# Single substitutions in an antibody Fv against azaphilone pigments biosynthesis cluster protein L

The starting design was an antibody Fv modelled against a largely helical surface of its target, the azaphilone pigments biosynthesis cluster protein L N-terminal domain-containing protein from leotiomyceta. The heavy chain supplied most of the interface. All structures and binding outcomes described here were computed, and none was measured.

Target sequence: MAEPVGLASGLLALATFALQSSITLYSTVQSFRDRPKRVRDLIDELEALSGVLGPLTETVSAVHTVDLSALDRPLLRCGHACAEFNQELMKCVSQSGGGLGRPFGGWAKLKYMGDDIDGFRRLLSGYKSTITIALTDANLRVCSATAETI

Starting design: VH: EVQLVESGGGLVQPGRSLRLSCTASGFTFRDAFMSWVRQAPGKGLEWVAEIIRLGYPDHTEYAESVKGRFTISRDDSKSIVYLQMNSLRTEDTALYYCTRRRLSKRLPSGLYALYMDVWGKGTTVTVSS VL: DIQMTQSPSSVSASVGDRVTITCRASQSIKIGLNWYQQKPGKAPKLLIYAASYLRSGVPSRFSGSGSGTDFTLTISSLQPEDFASYFCQQSLVPPRTFGGGTKVEME

The predicted pose of the binder on its target:
Amino acid sequence: MAEPVGLASGLLALATFALQSSITLYSTVQSFRDRPKRVRDLIDELEALSGVLGPLTETVSAVHTVDLSALDRPLLRCGHACAEFNQELMKCVSQSGGGLGRPFGGWAKLKYMGDDIDGFRRLLSGYKSTITIALTDANLRVCSATAETI
Amino acid sequence: EVQLVESGGGLVQPGRSLRLSCTASGFTFRDAFMSWVRQAPGKGLEWVAEIIRLGYPDHTEYAESVKGRFTISRDDSKSIVYLQMNSLRTEDTALYYCTRRRLSKRLPSGLYALYMDVWGKGTTVTVSS
Amino acid sequence: DIQMTQSPSSVSASVGDRVTITCRASQSIKIGLNWYQQKPGKAPKLLIYAASYLRSGVPSRFSGSGSGTDFTLTISSLQPEDFASYFCQQSLVPPRTFGGGTKVEME
Repeated sequence: MAEPVGLASGLLALATFALQSSITLYSTVQSFRDRPKRVRDLIDELEALSGVLGPLTETVSAVHTVDLSALDRPLLRCGHACAEFNQELMKCVSQSGGGLGRPFGGWAKLKYMGDDIDGFRRLLSGYKSTITIALTDANLRVCSATAETI
Repeated sequence: EVQLVESGGGLVQPGRSLRLSCTASGFTFRDAFMSWVRQAPGKGLEWVAEIIRLGYPDHTEYAESVKGRFTISRDDSKSIVYLQMNSLRTEDTALYYCTRRRLSKRLPSGLYALYMDVWGKGTTVTVSS
Repeated sequence: DIQMTQSPSSVSASVGDRVTITCRASQSIKIGLNWYQQKPGKAPKLLIYAASYLRSGVPSRFSGSGSGTDFTLTISSLQPEDFASYFCQQSLVPPRTFGGGTKVEME
């Protein structure tokens, strides 16, 4: 019947990378005792992002009839953004001798590509929105294809 | 049947290099998330490195003890995972396992889990003078 | 890095005994804990993933419990083939750290 879909397999790796990178960053940020509003806002965004990426991995595994290749770049960029921000955060921790529950008072100094933590959160919100819209559109196309069978 | 077969181990002097290979069969390799785990003689398990195929570039992670010295890579056309080990130390002496990682389906908690469901038999690396 | 503290390091037991092995994470890993069995001279085998989910083909005498930082592997009635080393592993985030292992030996 249907041939194996190499595209869906490639997209699964991207979605998994983005999910793992967001979870890693979430865990790192949550390890700090000091959580001002901008940090709590980032935590909330990472939870929301995981809430979209998780179901995406299941959809990609199950649905082979809809082209989701538009997600390739957003997923790759989202995953890299999370991984790179985590690397910058870990550099600050290593220099301070950090550990579990460690104080981290340098949140205002933390930058990603010239943006502060709030700018980074907005970048993630943009990726989340793009992914959500693409998934919604894909679901509508599946439903429309079924309805057009007349 | 799913198989992972490691090769390339041997006896080398400190400061030298060695490349391990892991040949995979019985599953769709391009979908697989691969890793290396090592076990020093009489010791426990140590996670070494992992790779996810992204295609440009692949995503890799390393244990701090090997970062900057070891490089994990893969050749999906041959279904092979590599571990390039440079600047070897006596502490790198171990049996090196190739493993396949899987992402679970969504669990009741809303979380996802990673686990190593397939292991090779390992290849021995001995670093001594 | 998340450290995994596994205890005991060894246990002497007889066939039919109940064996309990514990694993503690240095910070919450939610349910991101796996258990592996390793027999002498063999590669490790996955027993349990996500703290409590048995891999297909694993006998029901094995069970896992816990979440957050404290986890337990239980063998309800030890069988001859269960004499082995057991390792926990956190798999929530890299590095995917293992516990130090528990050797279950015949008394």

Binder residues carry the prefix H: (heavy chain) or L: (light chain), and target residues have no prefix. Numbering is sequential along each chain and follows no antibody scheme.

In CDR-H1, H:D31 lay against S9, and H:F33 against A13 and T16. H:I52, H:L54 and H:H59 of CDR-H2 gathered around F17, with H:L54 also reaching L76. In CDR-H3, H:L103 met T16 and T57, H:L114 met Q20, and the backbone of H:R106 hydrogen-bonded to E58. H:Y112 rested on L19, G54 and E58, forming hydrogen bonds to E58 and the G54 backbone. From the light chain, L:Q27, L:L92 and L:V93 touched L100, I23 and T24, respectively.

Each mutant was compared with the parent sequence, meaning the best design up to that point.

## 1. H:P57E

H:P57 in CDR-H2, which only grazed the target histidine H80, was replaced with glutamate. The predicted effect was positive, and the mutant became the parent sequence. H:E57 packed against L76 and hydrogen-bonded to H80. The longer side chain probably suited this mixed patch, offering methylene groups to the leucine and a carboxylate to the histidine.

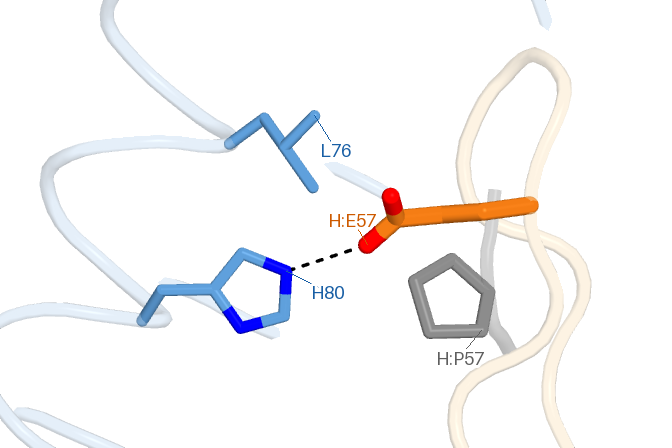
H:P57E with L76 and H80, showing the old side chain in gray, the new one in orange and target residues in blue. In every panel, a dashed line is a polar contact in that particular model; the text goes by what most predictions agree on, which may be fewer bonds.

## 2. H:F33R

Arginine replaced the CDR-H1 phenylalanine that covered A13 and T16. The result was a large predicted loss, and the substitution was dropped. The mutant could not be placed reliably on the target, so its contacts were unknown. A flexible, charged side chain was presumably a poor substitute for an aromatic ring lying over small helical residues.

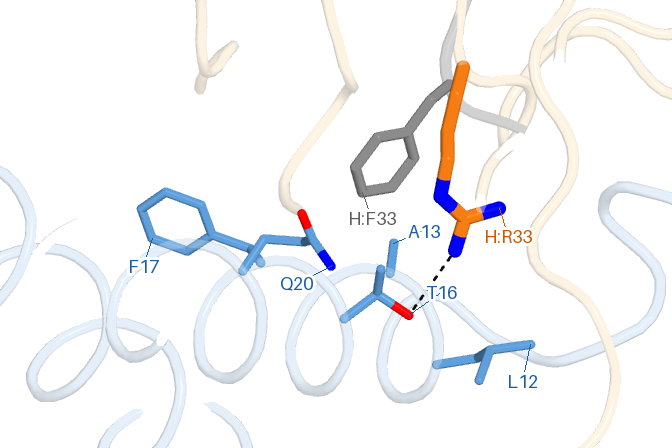
H:F33R with target residues L12, A13, T16, F17 and Q20.

## 3. L:G32L

L:G32 in CDR-L1 had no consistent target contact and was changed to leucine. Predicted binding was essentially unchanged, so the parent sequence was retained. The leucine just reached I23, and H:L103 gained packing against L19. These additions were apparently too marginal to matter.

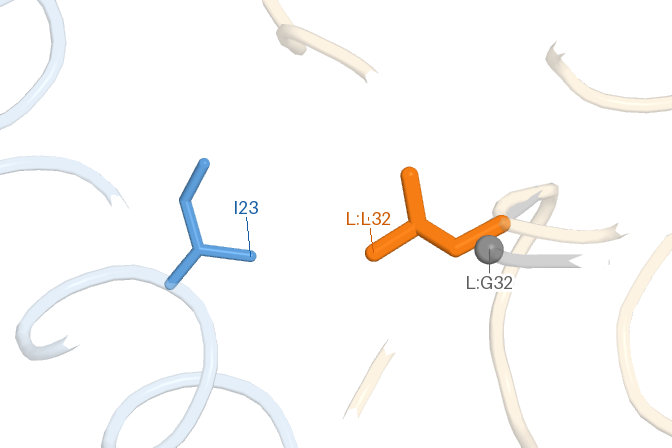
L:G32L with target residue I23.

## 4. H:T28L

Leucine was introduced at H:T28, a CDR-H1 position without stable contact to the target. The predicted effect was neutral, and threonine was kept. The leucine did not engage the target either, which suggested that its added hydrophobic surface had nothing to pack against.

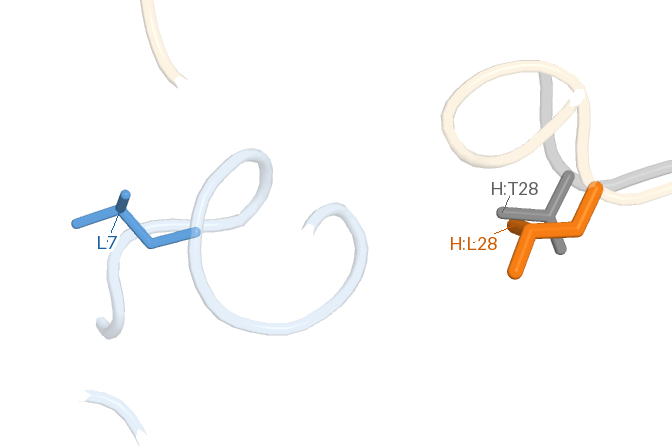
H:T28L with target residue L7.

## 5. H:T28G

The same noncontacting threonine was next changed to glycine. Neither a gain nor a loss was predicted, and the parent sequence stood. The glycine made no lasting contact, although H:D31 acquired a hydrogen bond to the A13 backbone. Since both enlarging and removing the side chain were tolerated, this position probably contributed little.

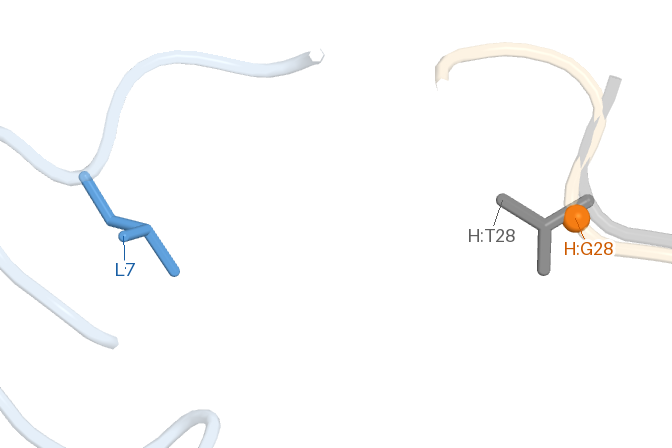
H:T28G with target residue L7.

## 6. H:G55A

H:G55 in CDR-H2, which lightly touched S9 and L14, was replaced with alanine. This substitution was predicted to impair binding and was not carried forward. The alanine packed against L14 and D72, and neighbouring H:Y56 gained contact with R73, so the contacts alone did not explain the loss. The loop may have needed a backbone conformation or a close approach that glycine permits more readily.

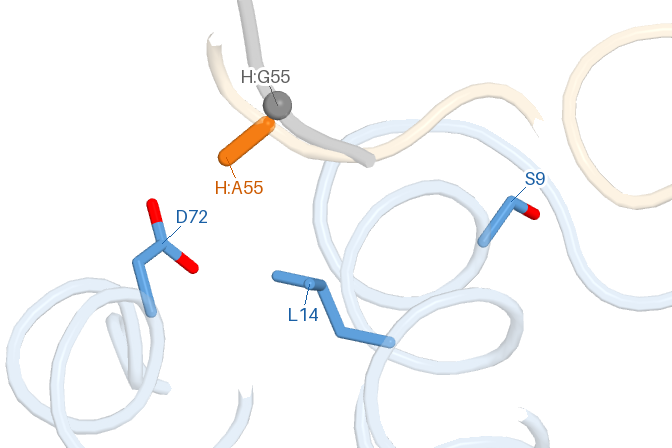
H:G55A with target residues S9, L14 and D72.

## 7. H:L54M

In the parent sequence, H:L54 of CDR-H2 sat among L14, F17 and L76; the mutant carried methionine instead. The predicted effect was strongly negative, and leucine stayed. No dependable model of the complex emerged. Both residues are hydrophobic and similar in size, so this nonpolar patch may have depended on the branched shape of leucine, which the more flexible methionine lacks.

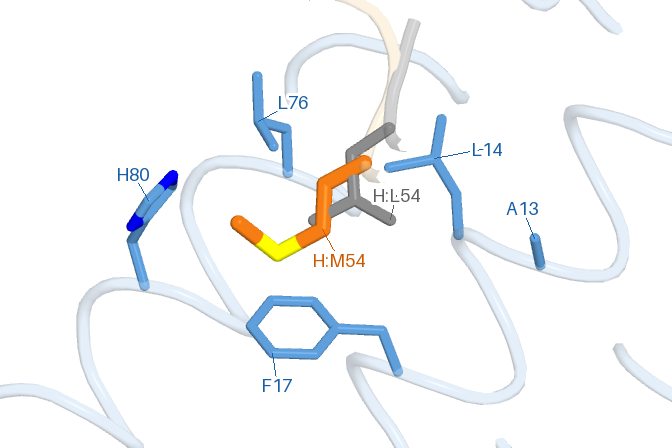
H:L54M with target residues A13, L14, F17, L76 and H80.

## 8. H:E57W

Tryptophan replaced H:E57, which lay against L76 and hydrogen-bonded to H80. A large predicted loss followed, leaving glutamate in the parent sequence. The tryptophan still contacted L76 and also reached M1, but the bond to H80 was gone. Of the three residues examined here, only glutamate formed that bond, suggesting that a polar partner for the histidine mattered more than bulk.

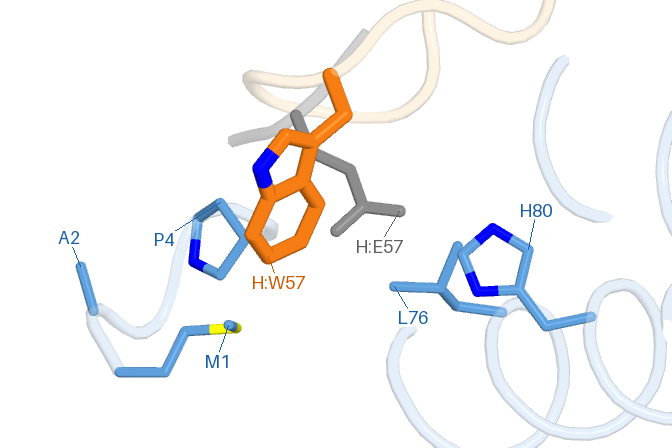
H:E57W with target residues M1, A2, P4, L76 and H80.

## 9. L:K30S

L:K30 in CDR-L1, which rested against Y26 and S27, was shortened to serine. The change was predicted to improve binding and joined H:P57E in the parent sequence. The serine only brushed S27, while H:L111 of CDR-H3 now packed against Y26. Removing the lysine may have made room for the leucine on the tyrosine ring, or avoided the cost of partly burying a charge.

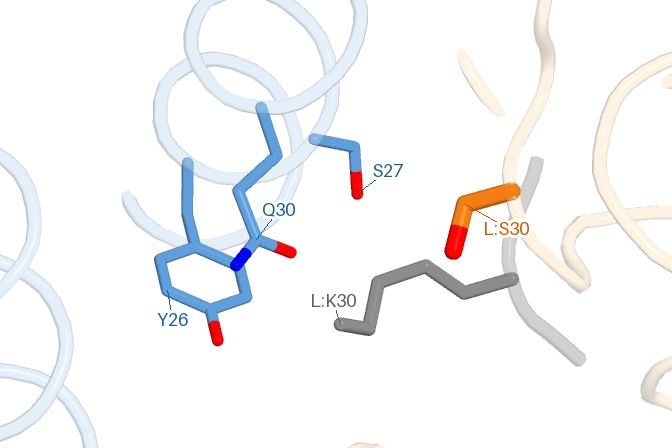
L:K30S with target residues Y26, S27 and Q30.

## 10. H:R106K

H:R106 in CDR-H3 made only glancing contact with E58 in the parent sequence and was exchanged for lysine. No appreciable change in binding was predicted, and arginine was retained. The lysine kept the positive charge but had no persistent target contact, so the light touch on E58 was probably dispensable.

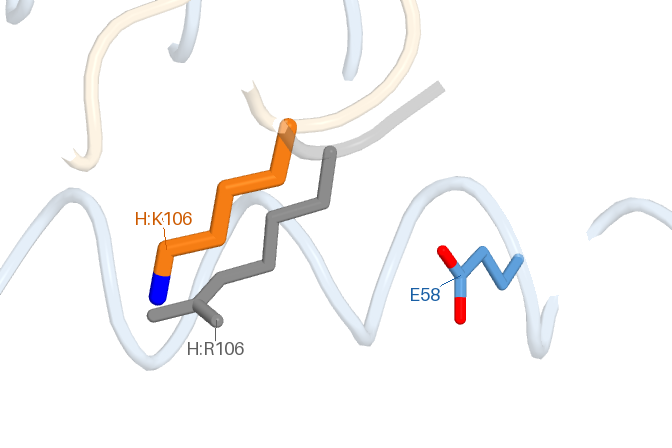
H:R106K with target residue E58.

## 11. H:R30L

Leucine replaced H:R30, a CDR-H1 residue that skimmed S9, G10 and A13. The mutant was predicted to bind about as well as the parent sequence and was not adopted. The leucine settled against G10 in a target loop, and H:L103 picked up contact with T57. The new packing may simply have offset whatever the arginine had provided.

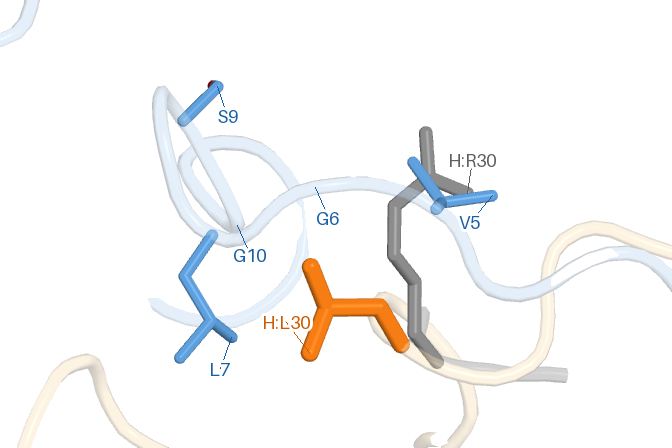
H:R30L with target residues V5, G6, L7, S9 and G10.

## 12. H:L103T

H:L103 in CDR-H3, which packed against T16, was changed to threonine. The predicted effect was negative, so leucine remained. Both the threonine and H:R101 formed hydrogen bonds to Q20. H:F33 gained contact with Q20 and lost A13, which H:I52 now touched. The added hydrogen bonds apparently did not compensate for the lost leucine packing, perhaps because polar groups must shed water before they can pair.

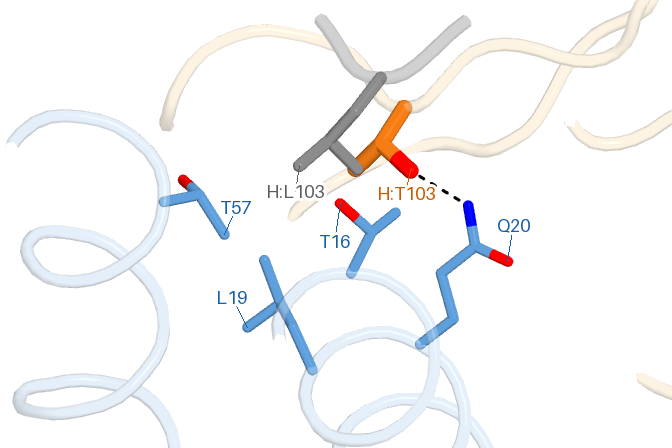
H:L103T with target residues T16, L19, Q20 and T57.

## 13. L:R96F

Phenylalanine was substituted for L:R96 in CDR-L3, which made only faint contact with Q20. This gave a predicted gain, and the mutant became the parent sequence. The phenylalanine touched Q20 just as faintly, and the contact changes lay in CDR-H3. H:R101 hydrogen-bonded to Q20, H:L103 met T57 and H:Y112 regained its bond to E58, while H:L111 left Y26. The benefit was probably indirect: an uncharged ring near the junction of the two chains may have helped position CDR-H3.

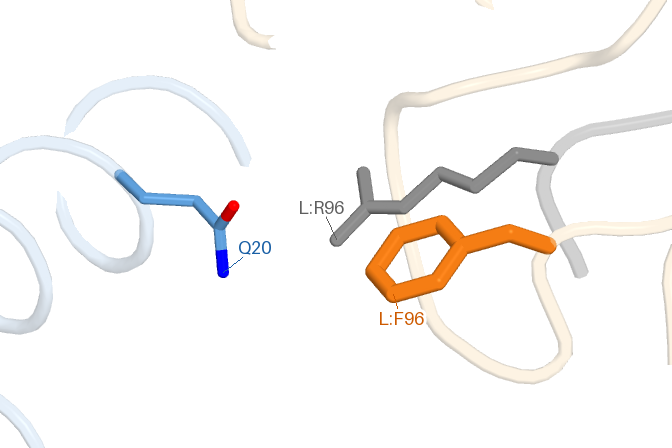
L:R96F with target residue Q20.

## 14. H:R101L

H:R101 in CDR-H3, now hydrogen-bonded to Q20, was replaced with leucine. The substitution was predicted to impair binding and was discarded. The leucine had no sustained target contact, and L:Q27 lost its packing against M90. The likely cause was that a shorter, nonpolar side chain could neither reach the glutamine amide nor donate a hydrogen bond to it.

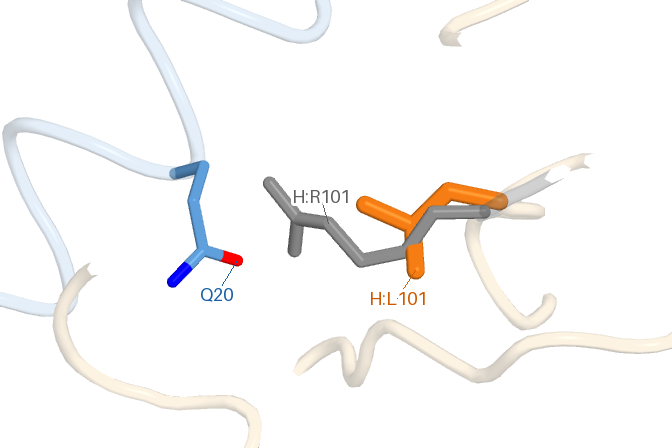
H:R101L with target residue Q20.

## Final design and target preferences

The best design was H:P57E/L:K30S/L:R96F. It showed a large predicted gain over the starting design, and its interface was modelled with confidence.

Final design: VH: EVQLVESGGGLVQPGRSLRLSCTASGFTFRDAFMSWVRQAPGKGLEWVAEIIRLGYEDHTEYAESVKGRFTISRDDSKSIVYLQMNSLRTEDTALYYCTRRRLSKRLPSGLYALYMDVWGKGTTVTVSS VL: DIQMTQSPSSVSASVGDRVTITCRASQSISIGLNWYQQKPGKAPKLLIYAASYLRSGVPSRFSGSGSGTDFTLTISSLQPEDFASYFCQQSLVPPFTFGGGTKVEME

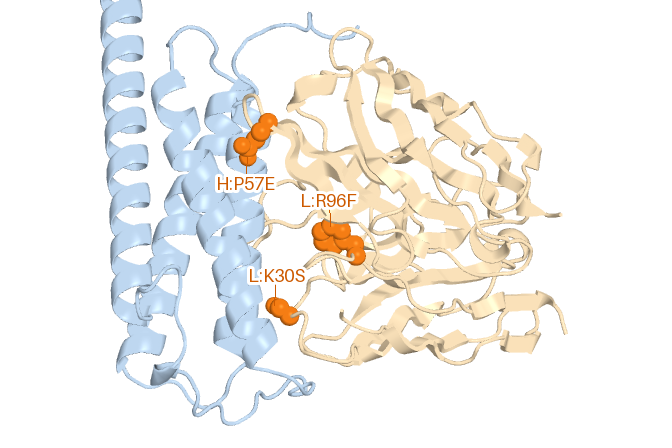
The whole final complex, with the target in pale blue, the binder in pale orange and side chains that differ from the start as orange spheres.

The predictions favored a hydrophobic core supplied by the heavy chain: an aromatic ring at H:33 over A13, T16 and F17, leucine at H:54 among L14, F17 and L76, and leucine at H:103 against T16, L19 and T57. Around this core they favored specific polar partners, with glutamate at H:57 for H80 and arginine at H:101 for Q20. H:Y112, H:L114, L:L92 and L:V93 also lined the interface but were never varied.

Elsewhere, the preferred residues were glycine at H:55, a small serine at L:30 and phenylalanine at L:96, all of which touched the target only lightly. The substitutions tried at H:28, H:30, H:106 and L:32 made little difference. The predictions argued against a charge at H:33, methionine at H:54, even an added methyl group at H:55, and a short polar residue at H:103. They likewise disfavored trading the hydrogen-bonding side chains at H:57 and H:101 for hydrophobic ones.